Engineer: This site on a bacterial carbon monoxide dehydrogenase poses a problem of mixed chemistry. Greasy side chains from loops, strands and a helix lie among polar groups, and a binder has to cover the former without stranding the latter. Our binder is a helical miniprotein of 64 residues.

Target sequence: MQVTGKIRVHAPQSDVFAFAQNVALLTQCIEGCRDLQERGDGTYAARIEAQIAFLRMTFNVTVALARVEPPHVLEARITGSPANLAGKVDARATLTLEPVDAGETDVTYALDLSLAGKLGGMGESVFRAKAKEYGDRFAACLRDAVESRQAEKTL

Starting binder: DEEATRFFDAAIRRYGDDPRVLVAASRAFAERWIARKRRNGEYTEEELRKKEEEFEFVIALFEP

The predicted pose of the binder on its target:
């Protein structure tokens, strides 16, 4: 299943791209993300706590950059499983940056989610809604963070 | 909804190794929860239908 959203960021494309390459900064924009650790192989491990329906679910995830095409595209693969239930999540998250003006960038996020085992099937609409909510909050957080850094530069 | 979240957290810990017991306990809880909310008038019938869908999603995760 795919979830997408778009947001305008009042910053140059290169500044948006430089911010987006920093996994530690980006994961601060993922609600419930904890215990982010860089592994020795250049990937990251983290835990994501989310309320999905009546369940408090904790996912143990690995994040790896899959595509880095400056200054236009960043793609990460996110694989994981619930801590307490059978199932697997495999996601590809893509940020696509399009310049609007010298100081404005359109950021499109796309999240391709594959749910294996019991997480799939009847749960797709519930997961799609949650994924959209998280994606839109992520985009707004990214915009606010990048724009705050721009404001500091102009003092 | 906090009551339901607490129930499922406890049920997974207690019955997580026995999916059939986990499913049965979860269905019994969901039926009682819905009946109580309907009886008390806390939700419209449309809202209760949505809650039932959420319960069915959760229970489906537990089924073998």
């Amino acid at each position: 299943m795919q979830v997408t959203g778009k947001i305008r960021v009042h910053a140059p494309q290169s500044d948006v791209f430089a911010f987006a390459q920093n996994v530690a900064l980006l994961t601060q924009c993922i609600e419930g993300c904890r215990d982010l650790q860089e592994r020795g192989d250049g990937t990251y491990a983290a835990r994501i706590e989310a309320q999905i329906a009546f369940l408090r679910m904790t996912f143990n995830v690995t994040v790896a950059l899959a595509r880095v095409e400056p200054p236009h595209v960043l793609e990460a693969r996110i694989t994981g499983s619930p801590a307490n239930l059978a199932g697997k999540v495999d996601a590809r998250a893509t940020l696509t940056l399009e310049p609007v003006d010298a100081g404005e960038t359109d950021v499109t996020y796309a999240l391709d989610l594959s749910l294996a085992g019991k997480l799939g099937g009847m749960g797709e609409s519930v997961f799609r809604a949650k994924a959209k909510e998280y994606g839109d909050r992520f985009a707004a957080c990214l915009r606010d963070a990048v724009e705050s850094r721009q404001a500091e530069k102009t003092l | 909804d906090e009551e339901a979240t607490r129930f499922f957290d406890a049920a997974i810990r207690r019955y997580g190794d026995d999916p059939r017991v986990l499913v049965a306990a979860s269905r019994a809880f969901a039926e009682r929860w819905i009946a109580r909310k309907r009886r008390n008038g806390e939700y419209t019938e449309e809202e209760l239908r949505k809650k039932e869908e959420e319960f069915e999603f959760v229970i489906a995760l537990f089924e073998p």

What should I know before we change it?

Analyst: All the structures and effects we discuss come from a structure prediction model, so real binding may differ. The binder's first helix lies against target Phe54 and Leu55, with salt bridges from that end of the binder to target Arg56. Its third helix runs past the same pair and reaches target Val126, Phe127 and Lys118.

Engineer: What does L61R do, in the third helix?

Analyst: It is expected to hurt. Binder Leu61 rests against target Lys118 and Leu119, and with arginine there the model finds no reliable placement for the binder. A plausible reason is that a positive charge replaces a hydrocarbon right beside a lysine and a leucine, suiting neither. The parent sequence keeps Leu61.

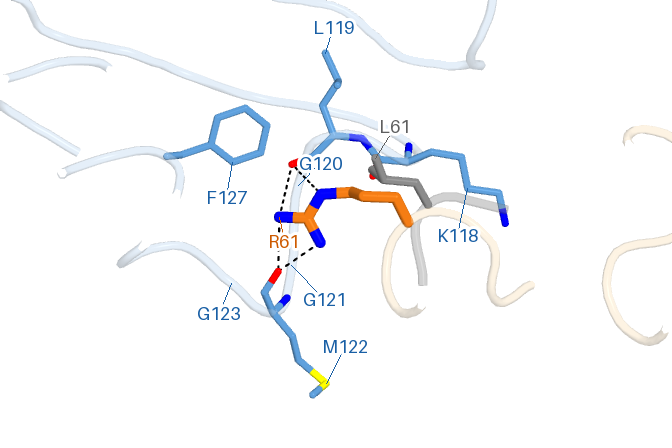
L61R near target Lys118, Leu119 and Met122, with the old side chain in gray, the new one in orange and the target's residues in blue. Each close-up shows one of several predicted models, with close polar atoms joined by dashes; the description keeps to bonds found in a majority of the models.

Engineer: How about F8M, in the first helix?

Analyst: That is expected to make little difference. Binder Phe8 touches both target Phe54 and Leu55, whereas methionine touches only Leu55. Its flexible, nonpolar chain may cover enough of the patch to stand in for the ring. With nothing gained, Phe8 stays.

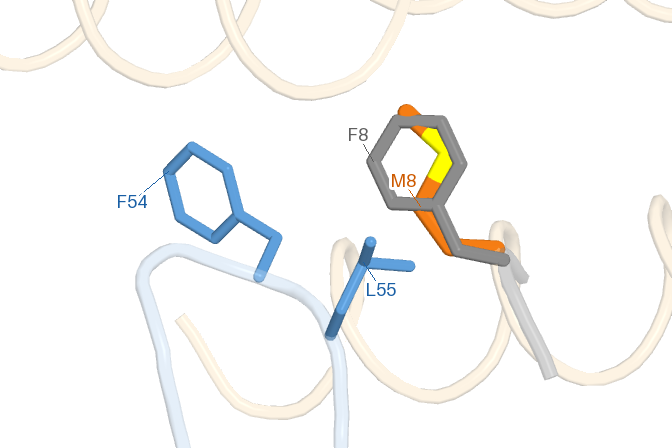
F8M with target Phe54 and Leu55.

Engineer: And F62L, toward the end of the third helix?

Analyst: The expected effect is about neutral. Binder Phe62 only grazes target Leu55, and leucine only grazes target Leu85. Trading one marginal nonpolar contact for another seems to matter little, and the parent sequence is unchanged.

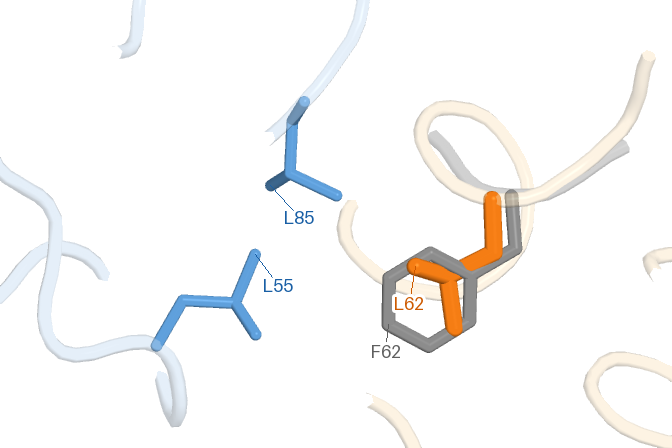
F62L with target Leu55 and Leu85.

Engineer: What happens when E56I+E63W replaces a pair of glutamates?

Analyst: Together they are expected neither to help nor to hurt. Binder Ile56 settles against target Met122, which the glutamate hardly reached, but binder Phe57 loses touch with target Ala53. Position 63 keeps its hydrogen bond to target Lys118. That bond uses the binder's backbone, so it can survive a very different side chain. Neither mutation is kept.

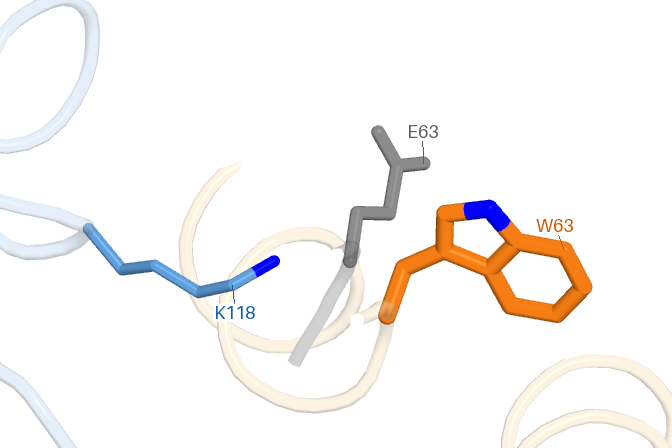
E63W with target Lys118.

Engineer: Take D9M+E54T, which spans the first and third helices.

Analyst: This design is expected to hurt binding. Binder Asp9 gives up its salt bridge to target Arg56, and methionine leans on target Leu55 instead. Binder Thr54 still meets target Ala53 and Phe54, as the glutamate did, while binder Asp1 leaves target Phe54. The lost charge pair could be the cost, as could the short, branched threonine, which suits a helix less well. The design cannot separate them, and both are dropped.

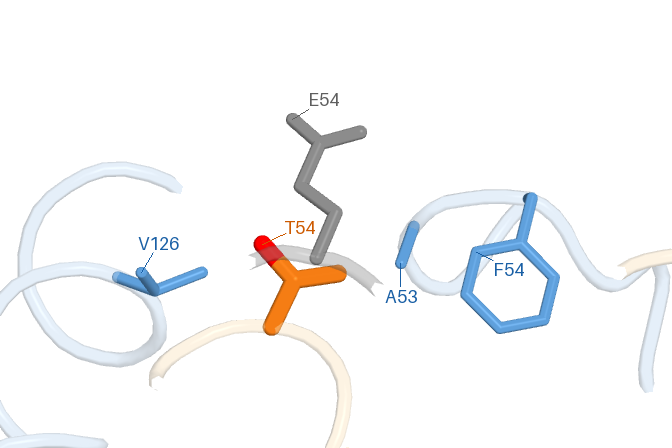
E54T with target Ala53, Phe54 and Val126.

Engineer: What comes of A4L+F62I?

Analyst: The pair is expected to hurt. Binder Leu4 lies on target Phe54 as alanine did, and binder Ile62 trades a faint contact with target Leu55 for an equally faint one with Leu85. Target Phe54 gains binder Val58 as a neighbor and loses Asp1. Those small changes do not explain the decline or say which mutation is responsible, so we return to the parent sequence.

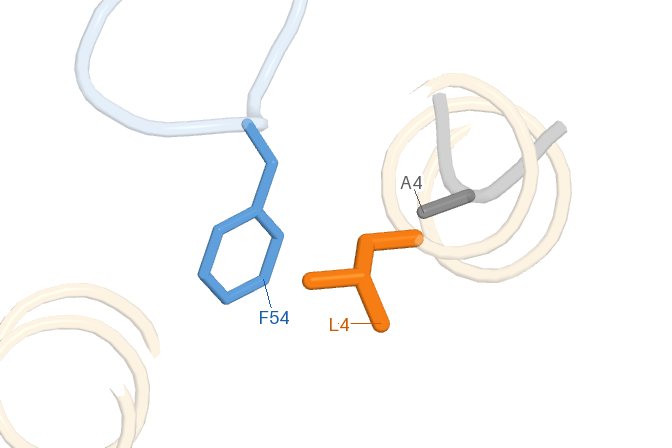
A4L with target Phe54.

Engineer: And K50F+V58T, both in the third helix?

Analyst: This combination is expected to help. Binder Lys50 has no lasting contact with the target, but phenylalanine there lies across Ser125, Val126 and Ala129 on the target's helix. Binder Thr58 retains valine's contact with target Leu55 and adds a hydrogen bond to the backbone of target Phe54, although binder Phe8 lets go of Leu55.

Both changes make chemical sense. A broad ring can cover a patch of small side chains, and threonine offers nearly the shape of valine with a hydroxyl for an exposed peptide group. Either or both may supply the gain, and both enter the parent sequence.

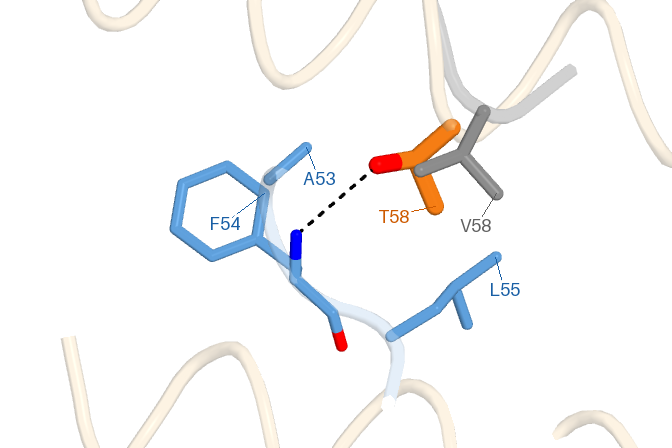
V58T with target Ala53, Phe54 and Leu55.

Engineer: What does P64Y do at the binder's C-terminus?

Analyst: It is expected to hurt. Proline only brushes target Lys118, while tyrosine presses against it and forms a hydrogen bond. However, the backbone hydrogen bond from binder Glu63 to that lysine disappears, as does the contact between binder Phe57 and target Val126. The new terminal contact seems to come at the expense of more useful ones, so Pro64 remains.

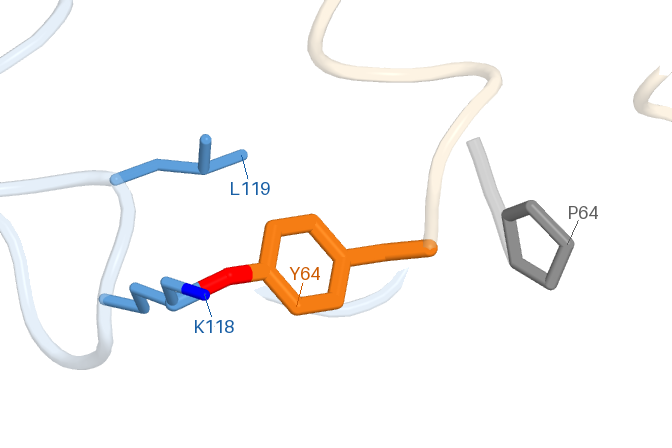
P64Y with target Lys118 and Leu119.

Engineer: F57Y adds just a hydroxyl, in the third helix. How does it fare?

Analyst: That addition is expected to hurt. Binder Phe57 sits in a pocket lined by target Ile52, Ala53, Gly123, Val126 and Phe127. Tyrosine keeps most of that lining and hydrogen bonds to the backbone of target Leu119, while binder Glu54 picks up target Val126. But the ring loses target Phe127. Burying a hydroxyl means stripping away its water, and the new bond may not repay both that cost and the lost aromatic contact. Phe57 is retained.

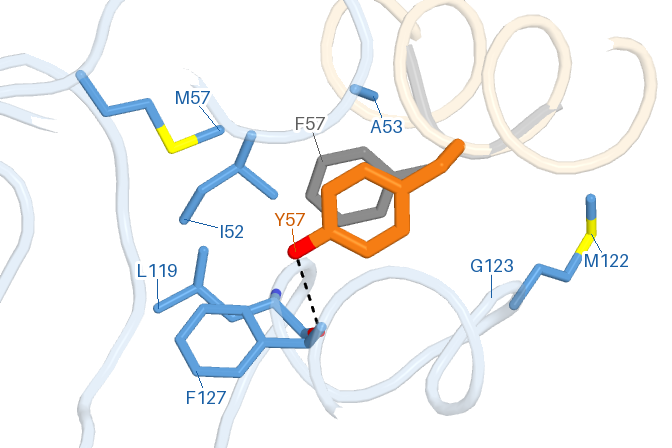
F57Y with target Ile52, Ala53, Leu119, Gly123 and Phe127.

Engineer: What about the neighboring mutations E54V+F55Q?

Analyst: They are expected to hurt badly. In the parent sequence, binder Glu54 rests on target Ala53 and Phe54, and binder Phe55 also meets target Phe54. After the change, no dependable bound arrangement emerges. Swapping an aromatic neighbor for a polar amide while shortening the adjacent side chain may dismantle the seat for the target's ring, though the blame cannot be divided. Both are discarded.

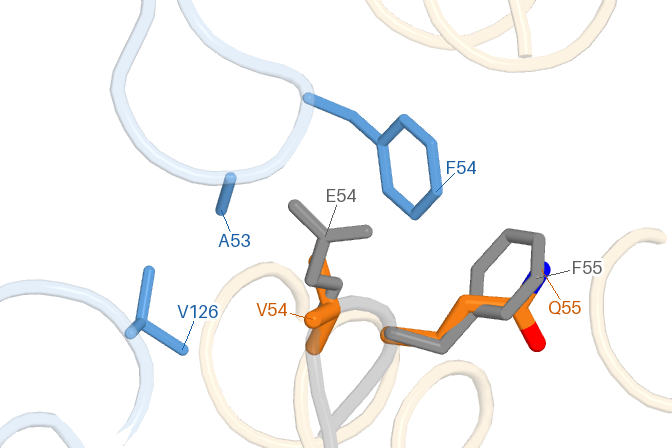
E54V+F55Q with target Ala53, Phe54 and Val126.

Engineer: How does A4P turn out, near the start of the first helix?

Analyst: Proline is expected to help here. Like alanine, it lies against target Phe54, and binder Asp1 loses its contact with that ring, so the contacts alone do not account for the gain. Proline is often tolerated in a helix's first turn, where its missing backbone NH costs little, and its ring can sit well against an aromatic face. That may be the benefit. Pro4 joins the parent sequence.

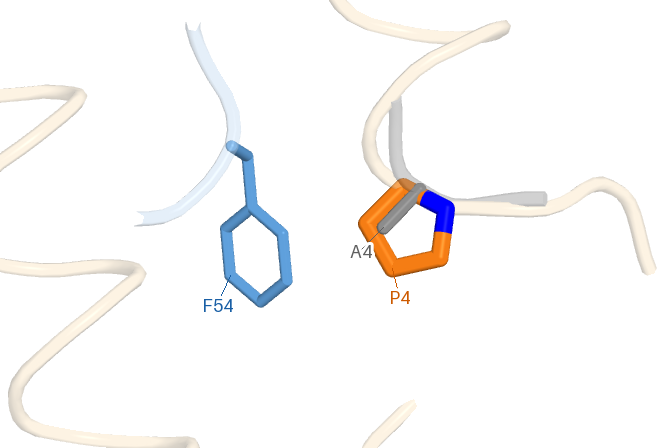
A4P with target Phe54.

Engineer: What is the effect of F8Q+P64V?

Analyst: Expect it to hurt severely. Binder Gln8 still touches target Phe54 and binder Val64 still only skims target Lys118, but the binder shifts on the target. Binder Thr5 gains contacts with target Gln51 and Arg56 while the third helix loses ground: Phe50 leaves target Val126, Glu54 leaves target Ala53, and Glu53 loses a hydrogen bond to target Ser125. A polar amide in place of the ring could unsettle the fit, but the terminal mutation may contribute too. Neither is adopted.

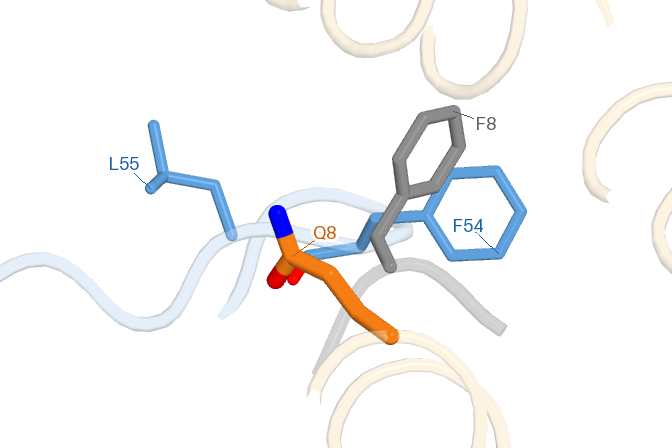
F8Q with target Phe54 and Leu55.

Engineer: And F8L on its own?

Analyst: Leucine is expected to hurt. It keeps the contact with target Phe54, and binder Phe7, Ser26 and Phe29 now touch that ring too. Meanwhile binder Phe50 loses target Val126 and Ala129, and binder Glu54 loses target Ala53. Perhaps the shorter, branched side chain lets the target's ring settle differently, at the third helix's expense. Since methionine is tolerated in the earlier parent sequence, reach and shape may count for more than aromaticity. We keep Phe8.

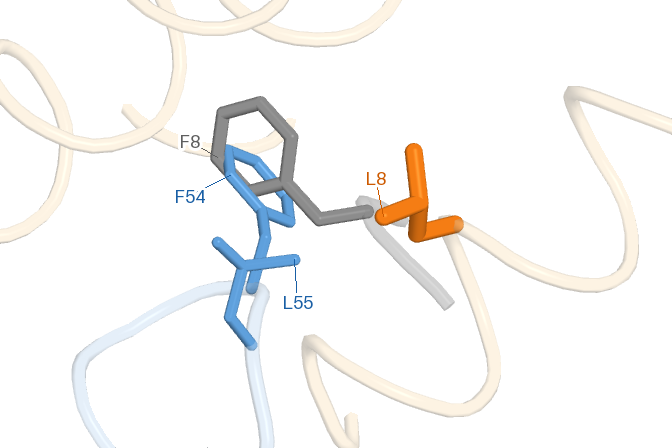
F8L with target Phe54 and Leu55.

Engineer: What does A60S do, in the third helix?

Analyst: It is expected to help. Serine, like alanine, makes only glancing contact with target Lys118 and Met122. The differences lie elsewhere, as binder Phe57 gains target Met122 and binder Phe62 loses target Leu55. A small adjustment may seat Phe57 more fully in its pocket, although the serine's own contacts offer no explanation. Ser60 is carried into the parent sequence.

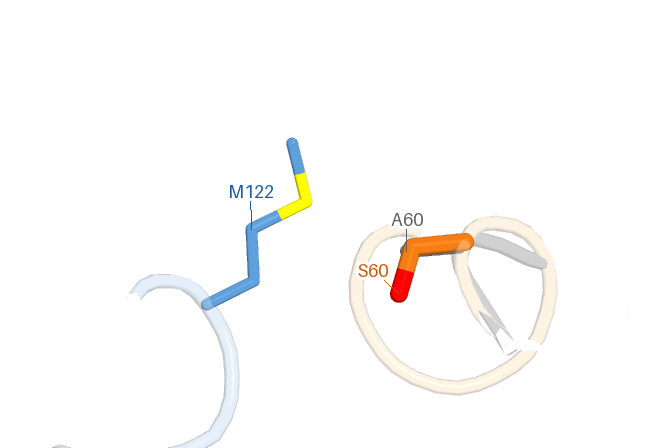
A60S with target Met122.

Engineer: How about E54M?

Analyst: No real change is expected. Binder Met54 meets target Ala53 and Phe54 just as glutamate does, which suggests that the charge is dispensable and the unbranched stem provides the contact. That would fit the poorer designs containing threonine or valine here, though each also carries another mutation. Glu54 stays.

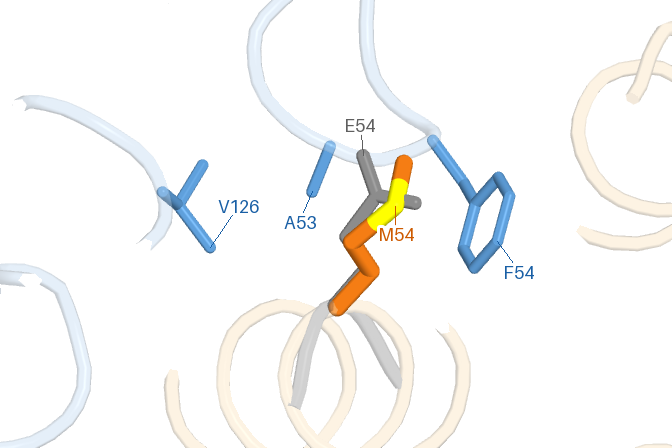
E54M with target Ala53, Phe54 and Val126.

Engineer: And L61M?

Analyst: This mutation is expected to hurt. Binder Leu61 now lies against target Leu85 and Lys118, and methionine keeps both while also reaching target Leu55. Binder Ser60 gains a backbone hydrogen bond to target Lys118 and binder Phe62 regains target Leu55, but binder Phe57 loses target Met122. Added contacts evidently need not mean a better fit. Given the arginine result as well, compact, nonpolar leucine seems to suit this spot better than a long, flexible chain, and it is retained.

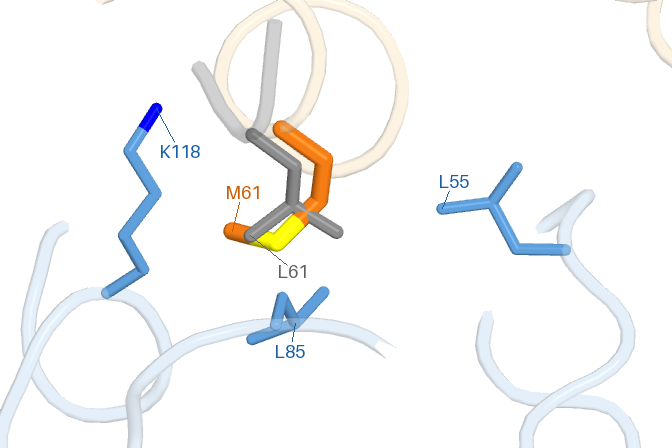
L61M with target Leu55, Leu85 and Lys118.

Engineer: Which design comes out best overall?

Analyst: The one carrying A4P+K50F+V58T+A60S. Its predicted interface is confident, and it is expected to bind far better than the starting design.

Final binder: DEEPTRFFDAAIRRYGDDPRVLVAASRAFAERWIARKRRNGEYTEEELRFKEEEFEFTISLFEP

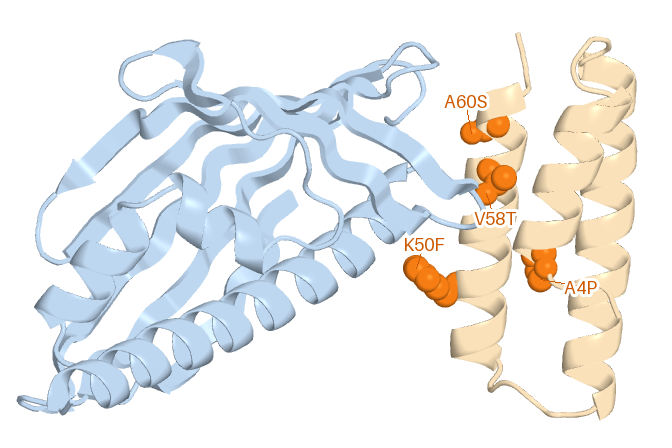
The whole final complex, with the target in pale blue, the binder in pale orange and the side chains that differ from the start as orange spheres.

Engineer: So what does this target want from a binder?

Analyst: The predictions favor nonpolar cover for its main features. The pocket around target Ile52, Met122, Val126 and Phe127 takes binder Phe57, without an added hydroxyl. Target Phe54 is surrounded by binder Pro4, Phe8, Phe55 and the side chain at 54, where glutamate or methionine serves. Binder Leu61 fits against target Leu85 and Lys118. Favored as a pair are binder Phe50, on the target's helix, and Thr58, against target Leu55, although the threonine's hydrogen bond is absent from the final model.

Hydrogen bonds complete the interface, from binder Thr5 to target Gln51, binder Glu53 to target Ser125, and the backbone of binder Glu63 to target Lys118. Serine is preferred to alanine at binder position 60, apparently for indirect reasons.

The predictions argue against arginine or methionine at binder position 61, leucine at 8 and tyrosine at 57 or 64. Less certainly, because those mutations come in pairs, they disfavor glutamine at 8 or 55 and short, branched side chains at 54. Above all, they discourage new contacts that pull Phe57 or Phe50 away from the target's helix.